The binder covered a largely helical surface of a winged helix-turn-helix domain-containing protein from Candidatus Marinimicrobia. This surface combined a partly polar helix near the N terminus with a C-terminal helix bearing hydrophobic and charged side chains.

Target sequence: MSKMKITQCSQVLNHMLNFGGITSMQAFKAYGITRLSARIHDLEKAGFEISHEVVVQDDGIHYTRYKLKKEYSLGDYIKNRVAKELG

Starting antibody Fv: VH: QVQLQQSGPGLVKPSQTLSLTCGISGDSVSSSSASWNWLRQSPSRGLEWLGRTYYSSRWYNDYAVSMKSRITINPDTSRNQFSLQLNSVTPEDTAVYYCARALNVFPGLPFYIISVWGRGTLVTVSS VL: QSVLTQPPSASGTPGQRVTISCSGSSSKNVSYFLNWYQQVPGKPPKLLIYYNNFRLSGVSDRFSGSKSGTSASLAISGLQSEDEADYYCEAYDFSLESEVFGGGTKLTVL

Here is the predicted structure of the unmutated complex.
Amino acid sequence: MSKMKITQCSQVLNHMLNFGGITSMQAFKAYGITRLSARIHDLEKAGFEISHEVVVQDDGIHYTRYKLKKEYSLGDYIKNRVAKELG
Amino acid sequence: QVQLQQSGPGLVKPSQTLSLTCGISGDSVSSSSASWNWLRQSPSRGLEWLGRTYYSSRWYNDYAVSMKSRITINPDTSRNQFSLQLNSVTPEDTAVYYCARALNVFPGLPFYIISVWGRGTLVTVSS
Amino acid sequence: QSVLTQPPSASGTPGQRVTISCSGSSSKNVSYFLNWYQQVPGKPPKLLIYYNNFRLSGVSDRFSGSKSGTSASLAISGLQSEDEADYYCEAYDFSLESEVFGGGTKLTVL
């Protein structure tokens, strides 16, 4: 994976953690990411569970808001990983 | 369990290369779950992360943007150690230098936990 | 110029609770996760809290971490004389491509 893709995946994950979700407009304006759906796919391949919420605007335009799934226990993953490696 | 042993000269002249080595016991420098880091600490700059080396299908380096032009960090798998070379030093490079092991919590992402530190080596840059 | 801002000092008396703050300059450039280190004079830093609020095995439960927005805190309850040390927060900065540390807080136990 290229350094650019690694950085973009990290920024997307970080945004979802800070703000509860991310859209393509947010990803572009904040980080210059033009292929958010590809970065979401990369994160899902890495084992993150991400919901794809379709938002319909008043004018009928659709966009997707991506969030870490509420039932996904990121904290348990972190604790188990650290316990396994550090004791 | 994991322990780090630093070695290298404590005095370096300006314009020369600072060279330090960190030996690893209790783990392998090629461990896929760890990265091998250099940091430094001085009264004027505080704690600064300099860079890391790690193995993930091949060897990678990450260097602080401020250090990229002068720094090299290399693994040595046969001796189970890793090194720091910092070129063209000035008195502003005077610091206690630490090697450290950091856990890669999310493989492929730069989210690390610096869990094991060497004892530190004071390096003075002076003529 | 630190990306992470800490007060330079803090103090308390034995038995008290003290908090040490750590503020980021930008939530888009600084990782959500922060780590906390204790440094006793003459020794290297020692990891206490990882990823905002998880305590490393073997660290006293008198130490706790929390985070709200771009501001994080380390709390020490039941303050003891051996808690006198420097405390550093740490995170990753995406624009600097670096781990970054706060300037440190010197804790004095009166």

The binder's heavy- and light-chain residues are marked HC and LC, and unmarked residues belong to the target. Numbering is sequential along each chain. Every structure and binding effect described here was predicted by computation rather than measured.

## HC N104→S

HC N104, in CDR-H3, hydrogen-bonded to R81 through the backbone. Benchmarked against the starting design, the serine mutant ranked about equally for predicted binding. The bond persisted, probably because it did not depend on the side chain.

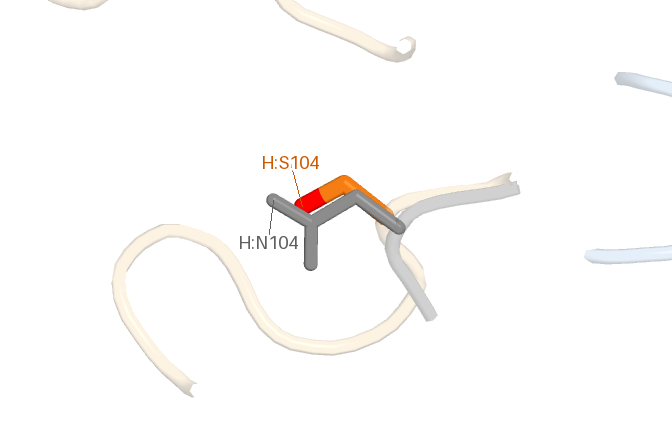
HC N104→S, with no target residue near enough to draw; close-ups show old side chains in gray, new ones in orange and target residues in blue. Here and below, any dashes link polar atoms that lie close in one sampled model; only those that persist from model to model count as bonds in the text.

## LC F33→L

LC F33, in CDR-L1, rested against L17 and I78. The leucine mutant was predicted to bind much like the current lead, still the starting design. Leucine made no persistent contact, but new contacts elsewhere, including HC F106 with L13, may have compensated.

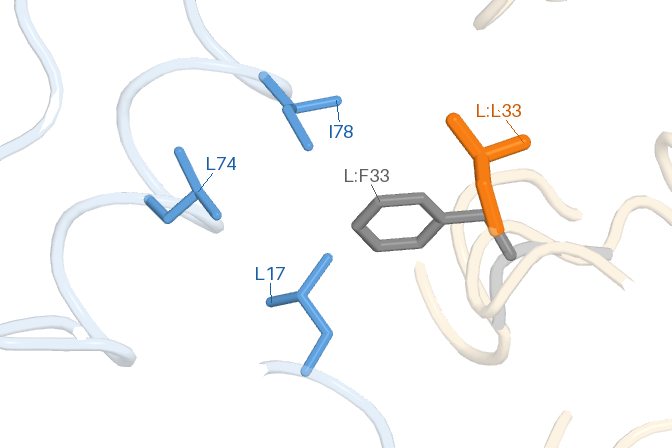
LC F33→L beside L17, L74 and I78.

## LC S31→D

LC S31, in CDR-L1, only grazed N14. The aspartate mutant behaved as a compromised binder in the model. Aspartate likewise grazed N14, while LC F94 lost its contact with that residue. The added charge may have unsettled the neighbouring packing.

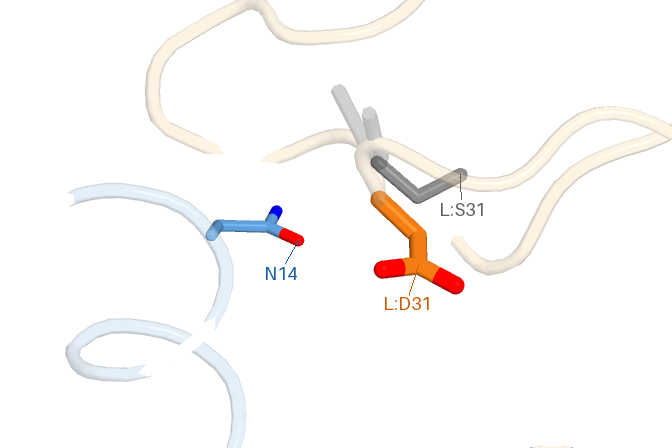
LC S31→D beside N14.

## HC I113→D

HC I113, in CDR-H3, lay in marginal contact with V82. Aspartate here was expected to weaken binding. It found no stable partner, and a carboxylate beside a hydrophobic surface probably shed water without compensation.

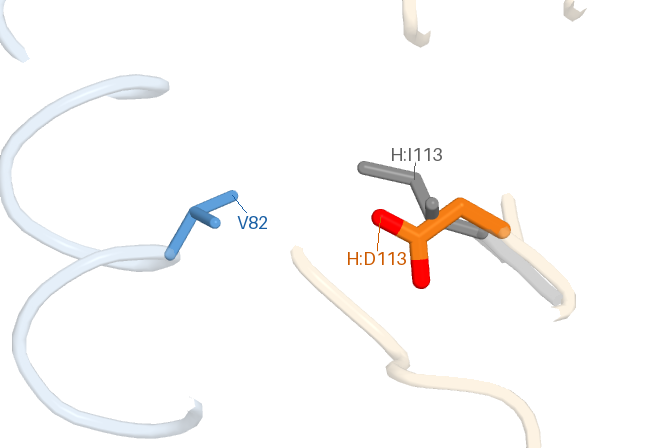
HC I113→D beside V82.

## HC S115→I

HC S115, in CDR-H3, sat against L86. With isoleucine, the binder was predicted to grip about as firmly as the current lead. The new side chain lay against E85 instead, suggesting room for an uncharged group but little reward for bulk.

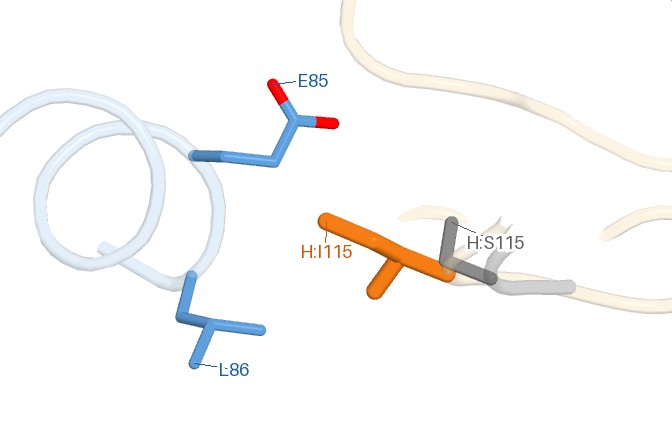
HC S115→I beside E85 and L86.

## HC S33→T

HC S33, in CDR-H1, formed a hydrogen bond with E85. The threonine mutant ranked level with the current lead for predicted binding. Threonine retained the hydroxyl and the bond, and its extra packing against E85 apparently added little.

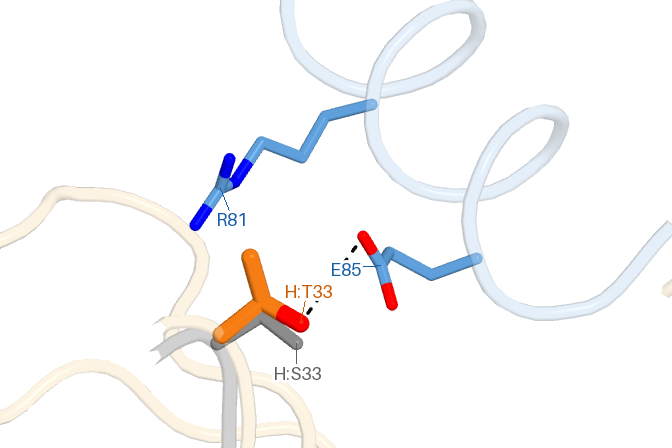
HC S33→T beside R81 and E85.

## LC Y32→P

LC Y32, in CDR-L1, made a backbone hydrogen bond to N14 and contacted L17 and N18. The proline mutant was essentially no different from the current lead in computed binding. Proline lost that bond and settled against L13 and N14, while CDR-H3 exchanged several contacts. The gains and losses may have cancelled.

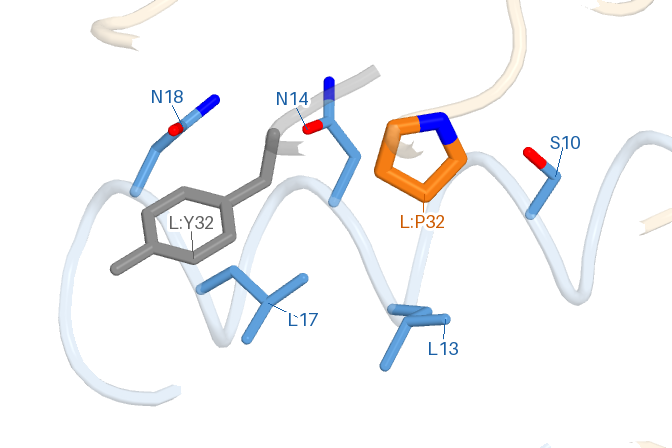
LC Y32→P beside S10, L13, N14, L17 and N18.

## HC L103→F with HC F106→L

In CDR-H3, HC L103 lay along R81, V82 and E85, and HC F106 nestled among F48, L74, Y77 and I78. The double mutant behaved as an improved binder in the model and became the current lead. HC F103 extended its reach to L86, while HC L106 kept all four partners. The larger ring may have covered the helix better, or leucine may have fitted the hydrophobic cluster more easily, but neither substitution was tested alone.

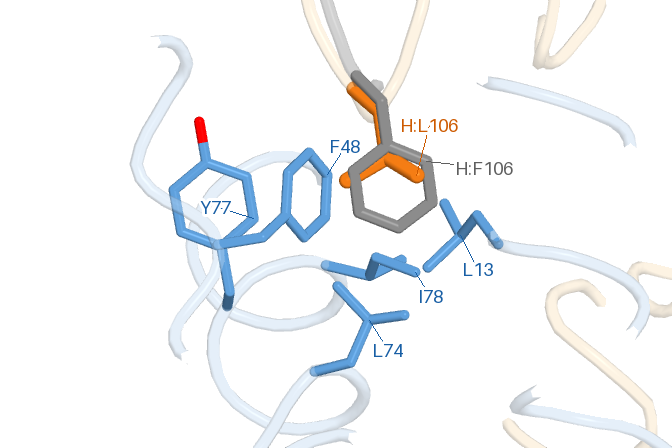
HC F106→L beside L13, F48, L74, Y77 and I78.

## HC R101→L with LC F94→M

HC R101, in CDR-H3, formed a salt bridge with E85, and LC F94, in CDR-L3, covered S10, Q11 and N14. Together, the substitutions were expected to weaken binding. Methionine preserved all three contacts, whereas leucine had no lasting hold on the target. The missing salt bridge was a plausible cause, although the two effects could not be separated.

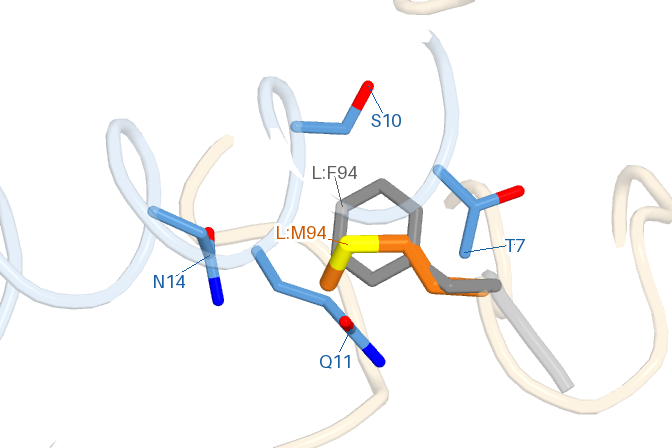
LC F94→M beside T7, S10, Q11 and N14.

## HC S115→D

HC S115 still abutted L86 in the current lead. Aspartate yielded a binder predicted to grip far less firmly. It remained against L86, but the bridge between HC R101 and E85 disappeared. Since isoleucine had been tolerated, charge was a likelier cause than size: the carboxylate may have repelled E85 or diverted the arginine.

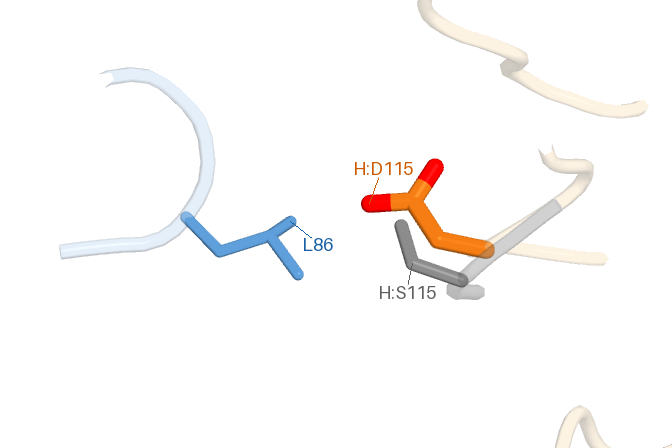
HC S115→D beside L86.

## HC F111→P

HC F111, in CDR-H3, leaned on S10. Against the current lead, the proline mutant ranked lower for predicted binding. Proline had no consistent target contact, and HC L106 and HC L109 lost L74 and F48, respectively. Removing the aromatic ring and constraining the backbone may both have disturbed the loop.

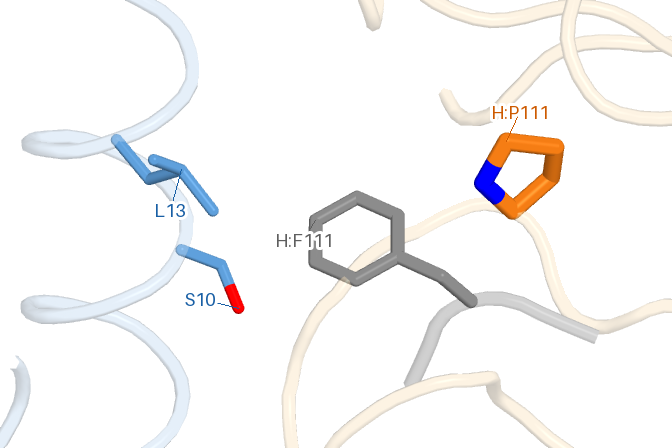
HC F111→P beside S10 and L13.

## LC S26→R

LC S26, in CDR-L1, brushed N18. The arginine mutant was predicted to be about as strong a binder as the current lead. Arginine merely skimmed F19, consistent with a peripheral position where its charge found no partner.

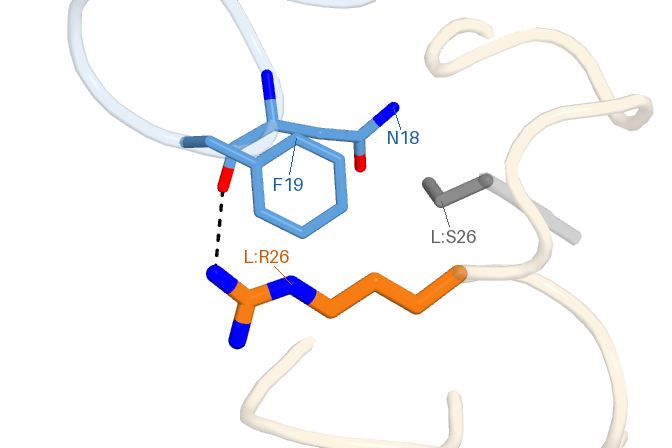
LC S26→R beside N18 and F19.

## LC Y51→R

LC Y51, in CDR-L2, lay over G75 and I78. In the model, the arginine mutant behaved as roughly equivalent to the current lead. It lost G75 but retained I78, where its aliphatic stem possibly stood in for the ring.

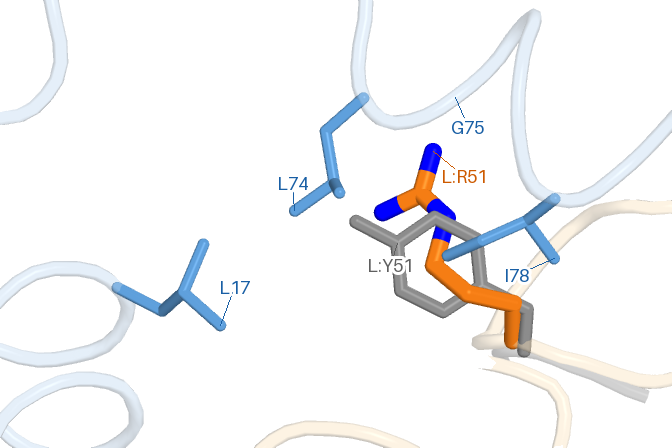
LC Y51→R beside L17, L74, G75 and I78.

## HC G108→Y

HC G108, in CDR-H3, scarcely reached I6. Tyrosine was expected to leave binding about as it was. The ring met A46, and HC P107 gained a contact with F48. These additional contacts did not explain the unchanged outcome.

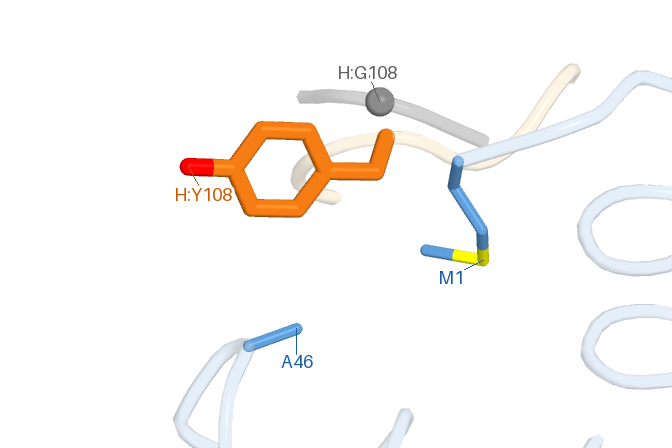
HC G108→Y beside M1 and A46.

## HC P110→L

HC P110, in CDR-H3, rested on S10. Leucine yielded a binder predicted to grip more firmly, and this mutant became the current lead. The new residue spread across I6, T7 and S10 and made a backbone hydrogen bond to S10. Replacing proline freed a backbone amide and supplied a longer hydrophobic side chain, and either may have helped.

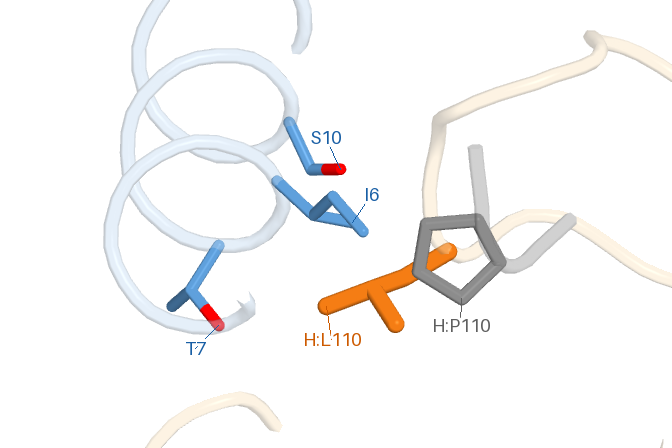
HC P110→L beside I6, T7 and S10.

## HC L109→I

The adjacent HC L109 contacted C9, L43 and F48. The isoleucine mutant ranked above the current lead for predicted binding and replaced it. Isoleucine kept C9 and F48 and traded L43 for S10 and L13, while HC F111 moved from S10 to I78. Branching nearer the backbone may have seated the loop better against the N-terminal helix.

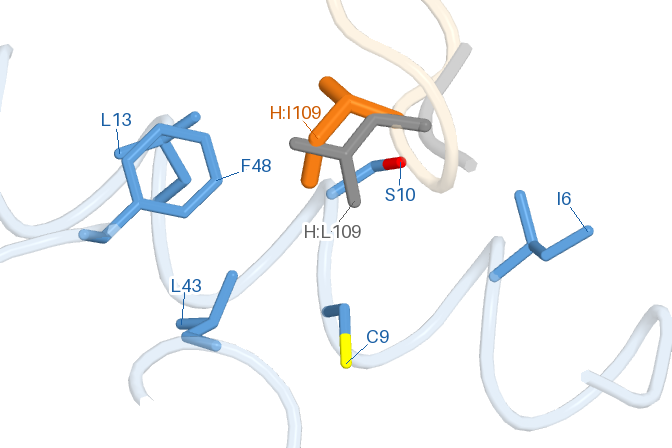
HC L109→I beside I6, C9, S10, L13, L43 and F48.

## LC Y50→Q

LC Y50, a framework residue, spanned I78 and V82. The glutamine mutant was predicted to be a far weaker binder than the current lead. Glutamine retained only V82, and contacts of HC S33 with E85 and HC S115 with L86 also vanished. A flexible polar side chain probably could not replace the ring as a support for this hydrophobic helix face.

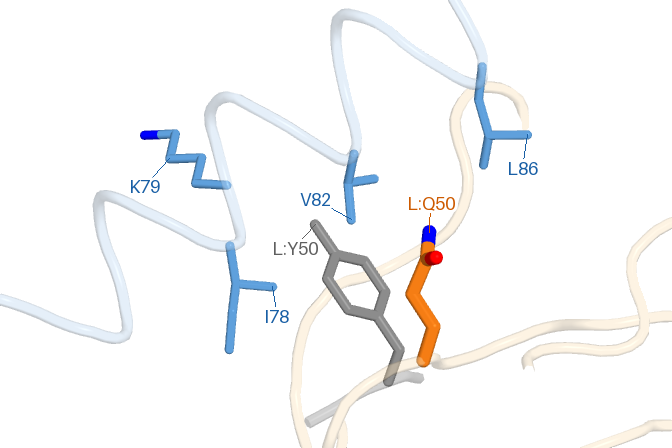
LC Y50→Q beside I78, K79, V82 and L86.

## The final design and the target's preferences

The best design carried HC L103→F, HC F106→L, HC L109→I and HC P110→L, all in CDR-H3. Its predicted binding was far better than that of the starting design, and its interface was modelled with confidence.

Final sequence: VH: QVQLQQSGPGLVKPSQTLSLTCGISGDSVSSSSASWNWLRQSPSRGLEWLGRTYYSSRWYNDYAVSMKSRITINPDTSRNQFSLQLNSVTPEDTAVYYCARAFNVLPGILFYIISVWGRGTLVTVSS VL: QSVLTQPPSASGTPGQRVTISCSGSSSKNVSYFLNWYQQVPGKPPKLLIYYNNFRLSGVSDRFSGSKSGTSASLAISGLQSEDEADYYCEAYDFSLESEVFGGGTKLTVL

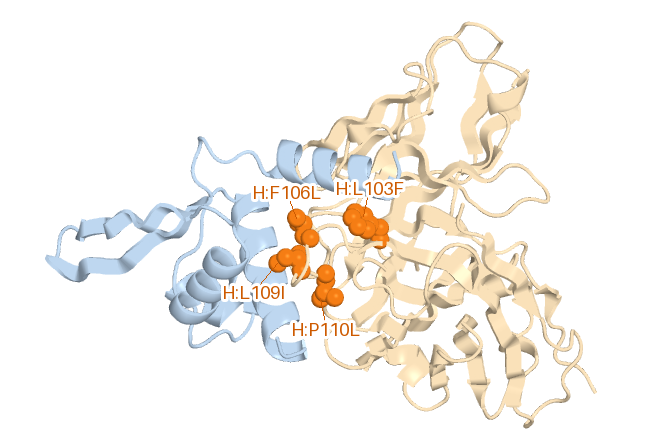
The whole final complex, with the target in pale blue, the binder in pale orange and side chains differing from the start as orange spheres.

The predictions favored well-fitted hydrophobic side chains on both helices. On the N-terminal side, these were isoleucine at HC 109 against C9, L13 and nearby F48, and leucine at HC 110 against I6 and S10. On the C-terminal side, they were phenylalanine at HC 103 along R81, V82 and E85, paired with leucine at HC 106 among L74, Y77 and I78. Aromatic residues at LC 50 and HC 111, both ending on I78, were preferred to the alternatives tried. E85 appeared best served by arginine at HC 101 and a hydroxyl at HC 33.

Added bulk at HC 108 or LC 26 brought no predicted gain. The predictions disfavored proline at HC 111 and aspartate at LC 31 or HC 113, and most strongly disfavored aspartate at HC 115 and glutamine at LC 50.